# A nanobody against a PilZ domain-containing protein

The site posed a mixed chemical problem: greasy leucines, isoleucines and valines lay beside loops rich in arginine, threonine and asparagine. A binder had to cover the nonpolar surface without leaving nearby polar groups unpartnered.

The target was a PilZ domain-containing protein from Planctomycetota: MKVKENDSDKRSNARLDLSLEISLPDQNGKTINISASGVYFEVITNDICAFAIGTTHPVKIAAITNTPGFEERKIRLNGNGCIVRSDIKEVTNRGNKLCIALKFKDVLGIVPNDI

The starting nanobody was: QVQLVESGGGLVQAGGSLRLSCAASRSNFIILIMGWYRQAPGKQRELVADIIGDSYLNYADSVKGRFTIARDNAKNTAYLQMNSLKPEDTAVYYCNALILGDPLDNLWGQGTQVTVSS

Modelled complex:
């Protein structure tokens, strides 16, 4: 399987359409896409103001490796970034579904997920 | 499409050193793990060393203290310094990179021969 790439991204970071678990300090969500420079993800929350444009958030993204013939390993991507877009996608009885674009301020940390 | 370019193999006397390198052809992907596996004739391919991110190192017991793996994030390149080489280190060494994908993508180099003579 290959990472998808379009012509406008030949020399930029590839955006991957992946649904991975993403965690913020008080929230859990799912990624919609991810690249080395940013993440687009959704959360369900009643606290829209916590995700205002311009706010900075740490994020942890979980991935599981699969090397054929070897044990899987759990990997955590640690990011810290600034929200550049926050859209209400849906209003439900359980809260607002927000789609959030976050631009990383630093290179993603890649570490074993020992939790 | 990402390709791995390996270099640094060859023939060396026991006790000698070699340095392998492996460069990813592009830097626009998230590379989770880079490392080396080796395969001697008639044997299964085995892990030699790998590195998660840029600092979480794993080594096979047979190479601990003799081999060192490192990664240069700026060049998306991994290096294997092989010191105090023994005839039992003779094998084809394959670079491996695991990149984030759906599913995760596991890339292999074409291999480089390392031969350690007595």
């Amino acid at each position: 399987m290959k990472v998808k790439e379009n012509d406008s991204d030949k020399r930029s970071n590839a955006r991957l359409d992946l649904s991975l678990e993403i965690s913020l300090p008080d929230q859990n969500g799912k990624t919609i896409n991810i690249s080395a420079s940013g993440v687009y993800f959704e959360v369900i929350t009643n606290d829209i103001c916590a995700f205002a444009i311009g706010t900075t958030h740490p994020v942890k993204i979980a991935a599981i490796t699969n090397t054929p013939g070897f044990e899987e390993r759990k990997i955590r991507l640690n990011g810290n970034g600034c929200i550049v877009r926050s859209d209400i996608k849906e209003v439900t009885n359980r809260g607002n579904k927000l789609c959030i674009a976050l631009k990383f301020k630093d290179v993603l940390g890649i570490v074993p997920n020992d939790i | 499409q990402v390709q791995l370019v390996e270099s640094g193999g060859g023939l060396v006397q026991a006790g000698g050193s070699l340095r392998l390198s492996c460069a990813a052809s592009r830097s626009n992907f998230i590379i989770l793990i880079m490392g080396w596996y080796r395969q001697a004739p008639g044997k299964q391919r085995e892990l030699v060393a790998d590195i998660i991110g840029d600092s979480y190192l794993n080594y096979a017991d047979s190479v601990k203290g003799r081999f060192t793996i490192a990664r240069d994030n700026a060049k998306n390149t991994a290096y294997l310094q092989m010191n105090s080489l023994k005839p039992e280190d003779t094998a084809v060494y394959y670079c491996n990179a695991l990149i984030l994908g759906d599913p995760l993508d596991n890339l292999w180099g074409q291999g480089t021969q390392v031969t350690v003579s007595s």

All structures and binding effects here were computed and would need experimental confirmation. Numbering is sequential along each chain, not by an antibody scheme. Every edit was to the nanobody, and each step was compared with the parent, the best design so far.

## The CDR loops and the target's nonpolar surface

Step 1 changed arginine 26 to tyrosine, isoleucine 30 to valine and asparagine 58 to aspartate. The model expected binding to fall. Tyr26 gave up a salt bridge with target Glu5 for a hydrogen bond to the backbone of target Arg11, while the shorter Val30 kept target Ala36 but lost Ser35. Either loss could have mattered. Position 58 had no steady contact in either form.

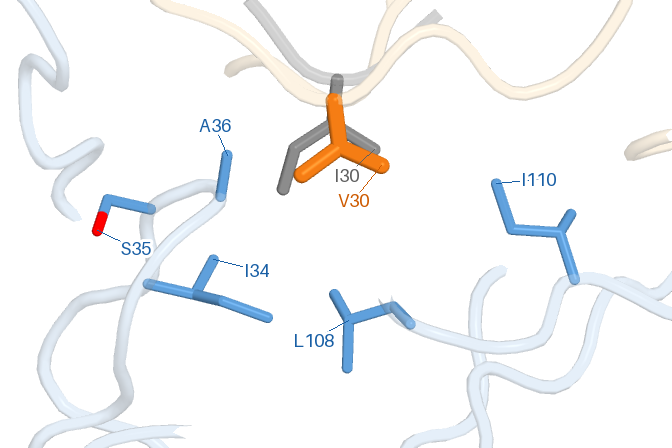
Isoleucine 30 to valine near target Ser35 and Ala36, with the old side chain gray, the new one orange and target residues blue. Dashes in these pictures mark polar contacts in a single prediction; only those that persist from model to model count as bonds in the text.

Step 2 changed phenylalanine 29 to tyrosine, isoleucine 52 to valine, glycine 53 to serine and glycine 101 to lysine. So edited, the nanobody was predicted to bind much less strongly. In CDR2, Ile52 had rested against target Arg73, Ile75, Val111 and Pro112; valine reached only Ile75 and Ile110, suggesting poorer coverage of this patch. Tyr29 traded target Val3 for Leu16, and the replaced glycines remained marginal.

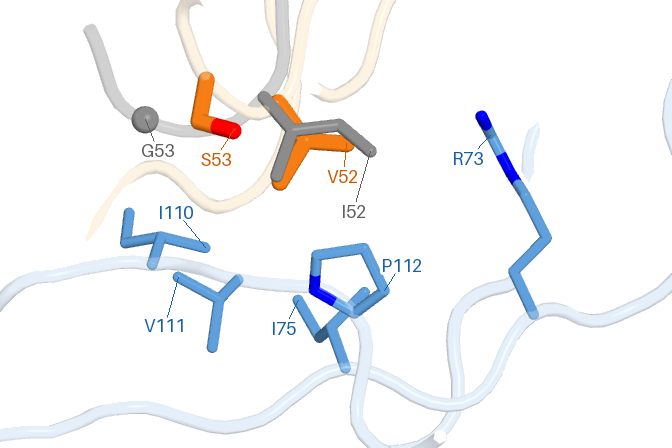
Isoleucine 52 to valine and glycine 53 to serine near target Ile75, Ile110 and Val111.

Step 3 changed isoleucine 31 to serine, glycine 53 to tyrosine and leucine 100 to alanine, a large predicted downgrade. The model could not place this variant reliably. Leu100 in CDR3 had lain against target Leu16, Leu18 and Ile34, which alanine was probably too short to cover, though the other edits may have contributed.

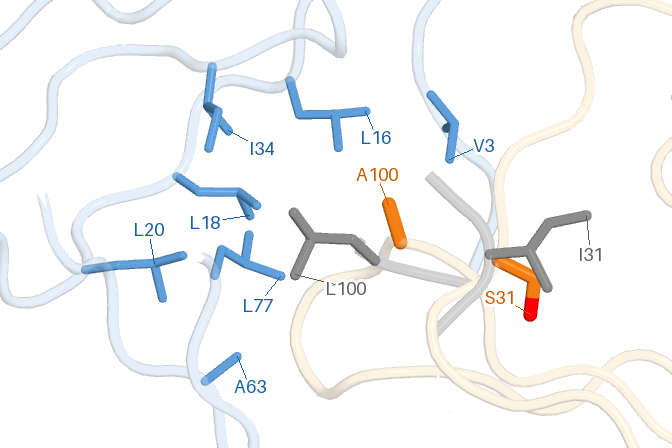
Leucine 100 to alanine and isoleucine 31 to serine, laid onto the parent's pose near target Leu16, Leu18 and Ile34.

## CDR3 and the neighbouring CDR1 surface

Step 4 changed leucine 98 to tyrosine, isoleucine 99 to valine, proline 103 to serine and aspartate 105 to glutamate. With these, the modelled nanobody gripped the target better. Leu98 had packed only against target Thr65; tyrosine added Leu16 and a hydrogen bond to Thr67, plausibly suiting a spot that was part greasy and part polar. Ser103 hydrogen-bonded to target Arg15, Glu105 grazed it, and position 99 stayed unengaged. The pose shifted, bringing binder Leu32 onto target Ile75 and Leu77. No edit could take sole credit, and together they made the new parent.

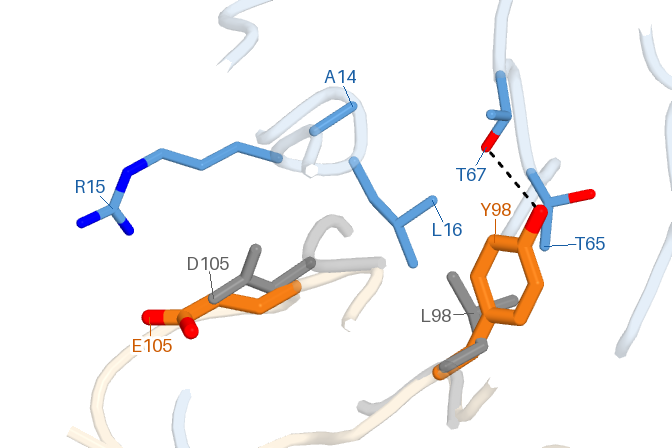
Leucine 98 to tyrosine and aspartate 105 to glutamate near target Arg15, Leu16, Thr65 and Thr67, with the old binder laid onto the new pose.

Step 5 changed asparagine 28 to aspartate. According to the structural model, this left binding essentially unaffected. Both side chains only brushed target Ala36, so the charge apparently had little to act on. The parent stayed.

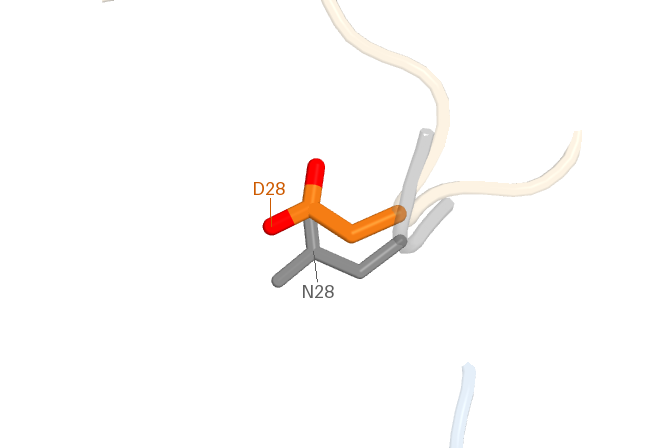
Asparagine 28 to aspartate, with no target residue close enough to be drawn.

Step 6 changed phenylalanine 29 to isoleucine, leucine 32 to tyrosine and tyrosine 98 to phenylalanine. Binding was expected to drop. Phe98 retained the packing but lacked a hydroxyl, and the hydrogen bond to target Thr67 vanished. Tyr32 left target Ile75 while bonding to the backbone of Leu108, and position 29 lost its faint contact. The missing hydroxyl was a plausible cause, though not an isolated one.

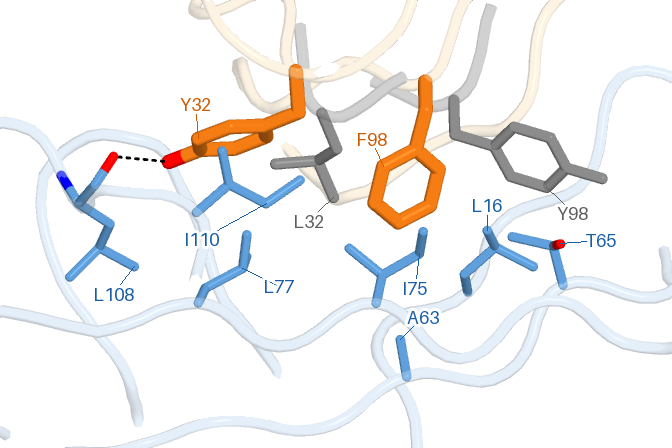
Tyrosine 98 to phenylalanine and leucine 32 to tyrosine near target Leu16, Thr65, Ile75 and Leu108.

## The rim and the CDR2 patch

Step 7 changed asparagine 28 to aspartate, phenylalanine 29 to valine and aspartate 54 to lysine. This version was predicted to bind more strongly and became the parent. The contacts did not explain why: positions 28 and 29 still only skimmed target Ala36, and position 54 had no steady partner. Asp28 alone had been neutral, which pointed to the other edits or the combination.

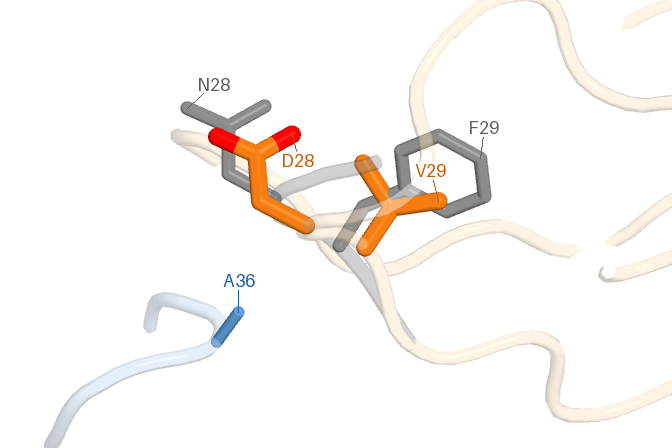
Asparagine 28 to aspartate and phenylalanine 29 to valine near target Ala36.

Step 8 changed isoleucine 52 to valine, tyrosine 56 to histidine, tyrosine 98 to leucine and valine 99 to threonine, a computed downgrade. Val52 lost target Ile75, and His56 lost Ile115. Leu98 kept only target Thr65, giving up Leu16 and the hydrogen bonds to Asn66 and Thr67. Position 99 remained idle. Smaller side chains had seemingly thinned both patches at once.

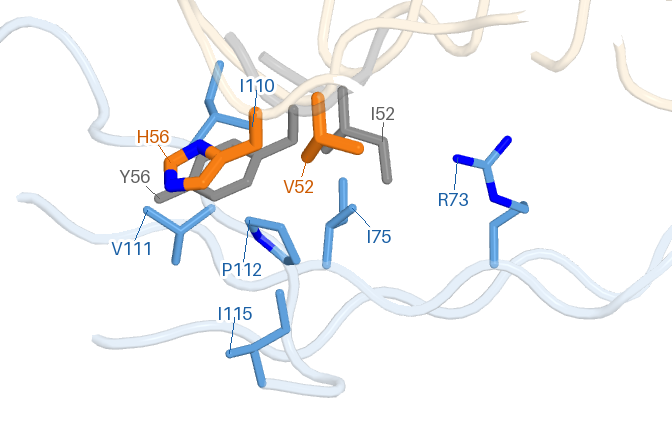
Isoleucine 52 to valine and tyrosine 56 to histidine near target Ile75, Val111, Pro112 and Ile115.

Step 9 changed isoleucine 33 to tryptophan, leucine 100 to histidine and serine 103 to lysine. The predicted grip was far worse, and no trustworthy pose emerged. Ile33 had sat against target Arg73 and Ile75, and Leu100 against target Ile34, Ser35 and Ala36. Added bulk or polarity there, or a lysine near target Arg15, might have been responsible.

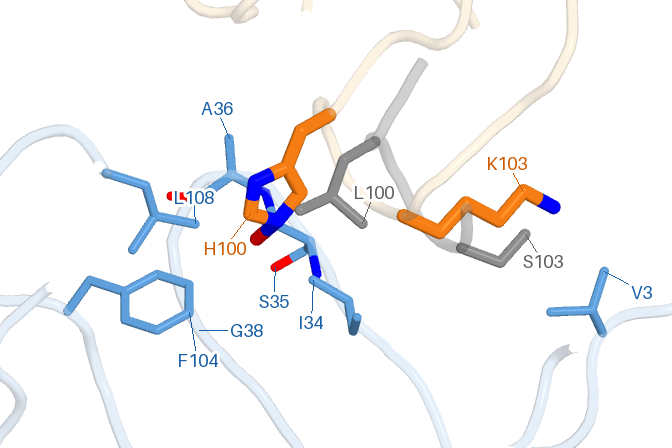
Leucine 100 to histidine and serine 103 to lysine near target Ile34, Ser35 and Ala36.

Step 10 changed methionine 34 to threonine. In the model this increased binding, and the edit was carried forward. Neither side chain held a steady target contact, so the effect was presumably indirect. Binder Ile52 gained target Ile110 as Leu32 lost it, and Ser103 settled against target Arg15. Binder Arg45 also neared the like-charged target Arg11, so the contacts offered no clear explanation.

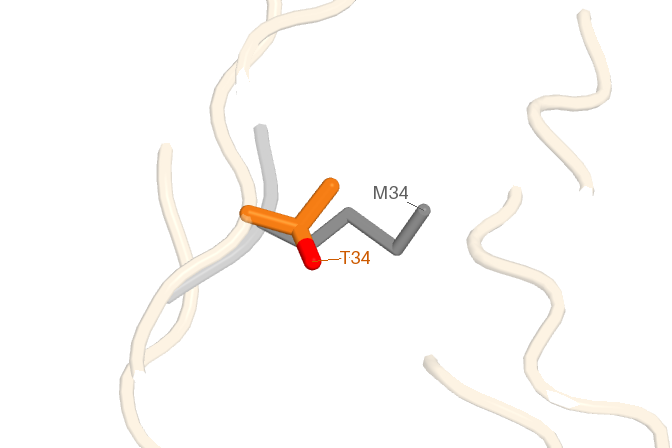
Methionine 34 to threonine, with no target residue close enough to be drawn.

## The target's Ile75 strand and flanking loops

Step 11 changed leucine 32 to histidine, isoleucine 52 to valine, tyrosine 98 to leucine and glutamate 105 to arginine. The model expected binding to fall sharply. His32 left target Ile75 and Leu77, Val52 also lost Ile75, and Leu98 moved onto it, abandoning the loop around Thr67. Arg105 put positive charge beside target Arg15. New hydrogen bonds from His32 and Arg105 to the target backbone apparently did not compensate.

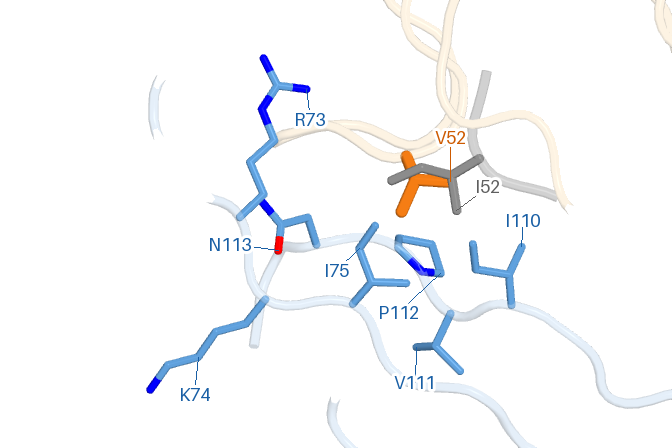
Isoleucine 52 to valine near target Ile75, Ile110, Val111 and Pro112.

Step 12 changed tyrosine 98 to aspartate alone, and the nanobody was predicted to bind far less strongly. Aspartate hydrogen-bonded to target Thr65 but lost Leu16 and the bonds to Asn66 and Thr67. Polarity without the ring's reach and nonpolar surface seemed insufficient.

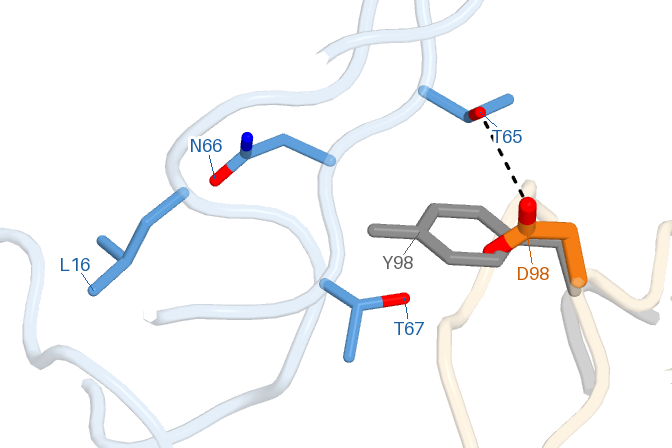
Tyrosine 98 to aspartate near target Leu16, Thr65, Asn66 and Thr67.

Step 13 changed aspartate 50 to asparagine, glycine 53 to lysine and leucine 100 to isoleucine, a steep downgrade in predicted binding. Neutral Asn50 forfeited the salt bridge with target Arg73, and Ile100, branched nearer its backbone, lost target Ala36. Lys53, like the glycine, hardly met target Ile110. The lost charge pair was a likely contributor, but was not tested alone.

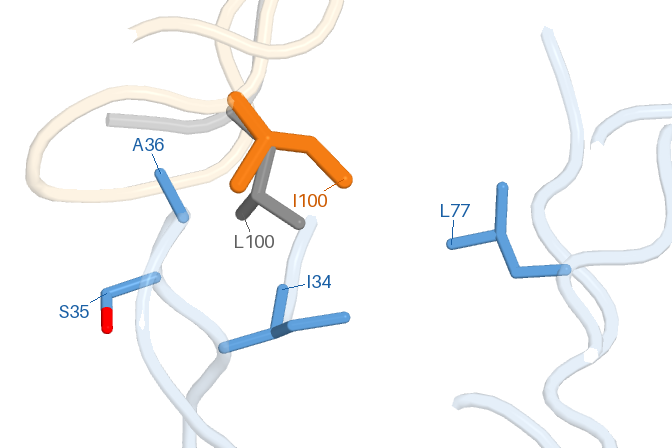
Leucine 100 to isoleucine near target Ile34, Ser35 and Ala36.

## CDR3 along the target backbone

Step 14 changed tyrosine 98 to tryptophan, with which the modelled grip was worse. Tryptophan lay along target Thr65 to Thr67 and kept a hydrogen bond to Thr67, but lost Leu16 and the bonds to the loop's backbone. Among the residues tried here, only tyrosine combined Leu16 packing with hydrogen bonding to this loop, which may explain its advantage.

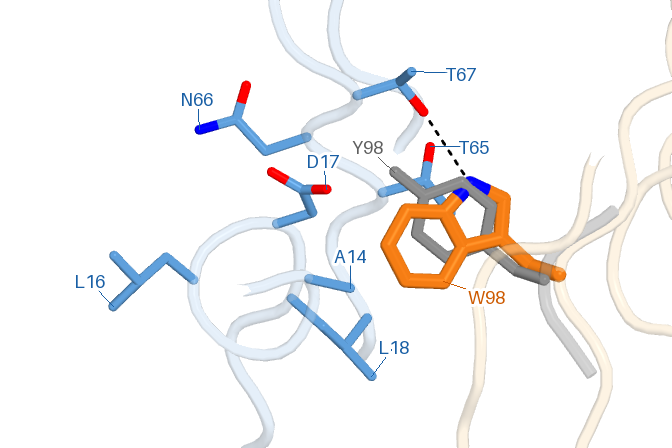
Tyrosine 98 to tryptophan near target Leu16, Thr65, Asn66 and Thr67.

Step 15 changed aspartate 102 to glycine, which decreased binding according to the model. Aspartate had only grazed target Ile34 and Ser35, whereas glycine made a backbone hydrogen bond with Ile34. Elsewhere, binder Ile30 left target Leu108 for Ile34 and Ser35, and binder Ile52 lost target Ile110. That rearrangement may have outweighed the new bond.

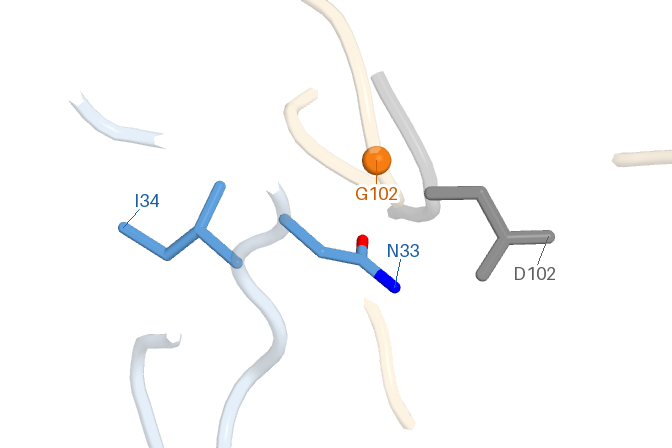
Aspartate 102 to glycine near target Asn33 and Ile34, with the old binder laid onto the new pose.

Step 16 changed isoleucine 30 to leucine, tyrosine 56 to isoleucine, aspartate 102 to tyrosine and serine 103 to aspartate. Binding was expected to fall a long way. Leu30 lost target Ala36, Ile56 no longer held target Val111 and Pro112, and Tyr102 stayed peripheral. Asp103 formed a salt bridge with target Arg15, which seemingly could not repay the lost packing.

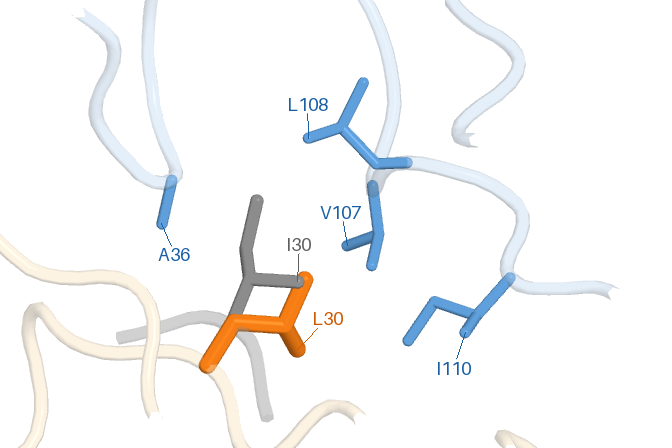
Isoleucine 30 to leucine near target Ala36, Leu108 and Ile110.

## What this target wants

The best design came from step 10 and carried the edits of steps 4, 7 and 10. It had a confidently modelled interface and was predicted to bind far better than the start: QVQLVESGGGLVQAGGSLRLSCAASRSDVIILITGWYRQAPGKQRELVADIIGKSYLNYADSVKGRFTIARDNAKNTAYLQMNSLKPEDTAVYYCNAYVLGDSLENLWGQGTQVTVSS

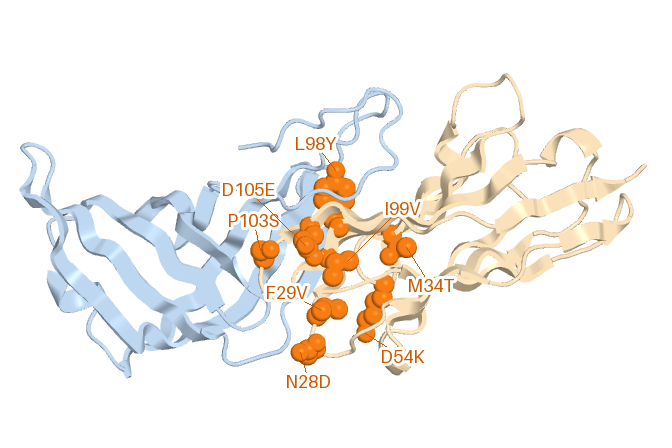
The final complex, with the target pale blue, the binder pale orange and side chains that differ from the start as orange spheres.

The predictions most clearly favored tyrosine at binder position 98, bridging target Leu16 and the Thr65 to Thr67 loop. They also favored Thr34 and Asp102 over the alternatives tested singly, for less evident reasons.

The remaining preferences rested on grouped edits. Aliphatic Ile30, Leu32, Ile33, Ile52 and Leu100 covered the target's nonpolar surface, including Ala36, Ile75, Leu77 and Ile110, while aromatic Tyr56 lay over target Val111 and Pro112. Binder Asp50 paired with target Arg73, and Ser103 and Glu105 met target Arg15. CDR3 also made backbone hydrogen bonds with target Ala14, Leu16 and Ala36.

The predictions argued against shortening the packing side chains or making them polar, neutralizing Asp50, and placing positive charge near target Arg15. An added hydrogen bond or salt bridge did not rescue predicted binding when established packing was lost with it.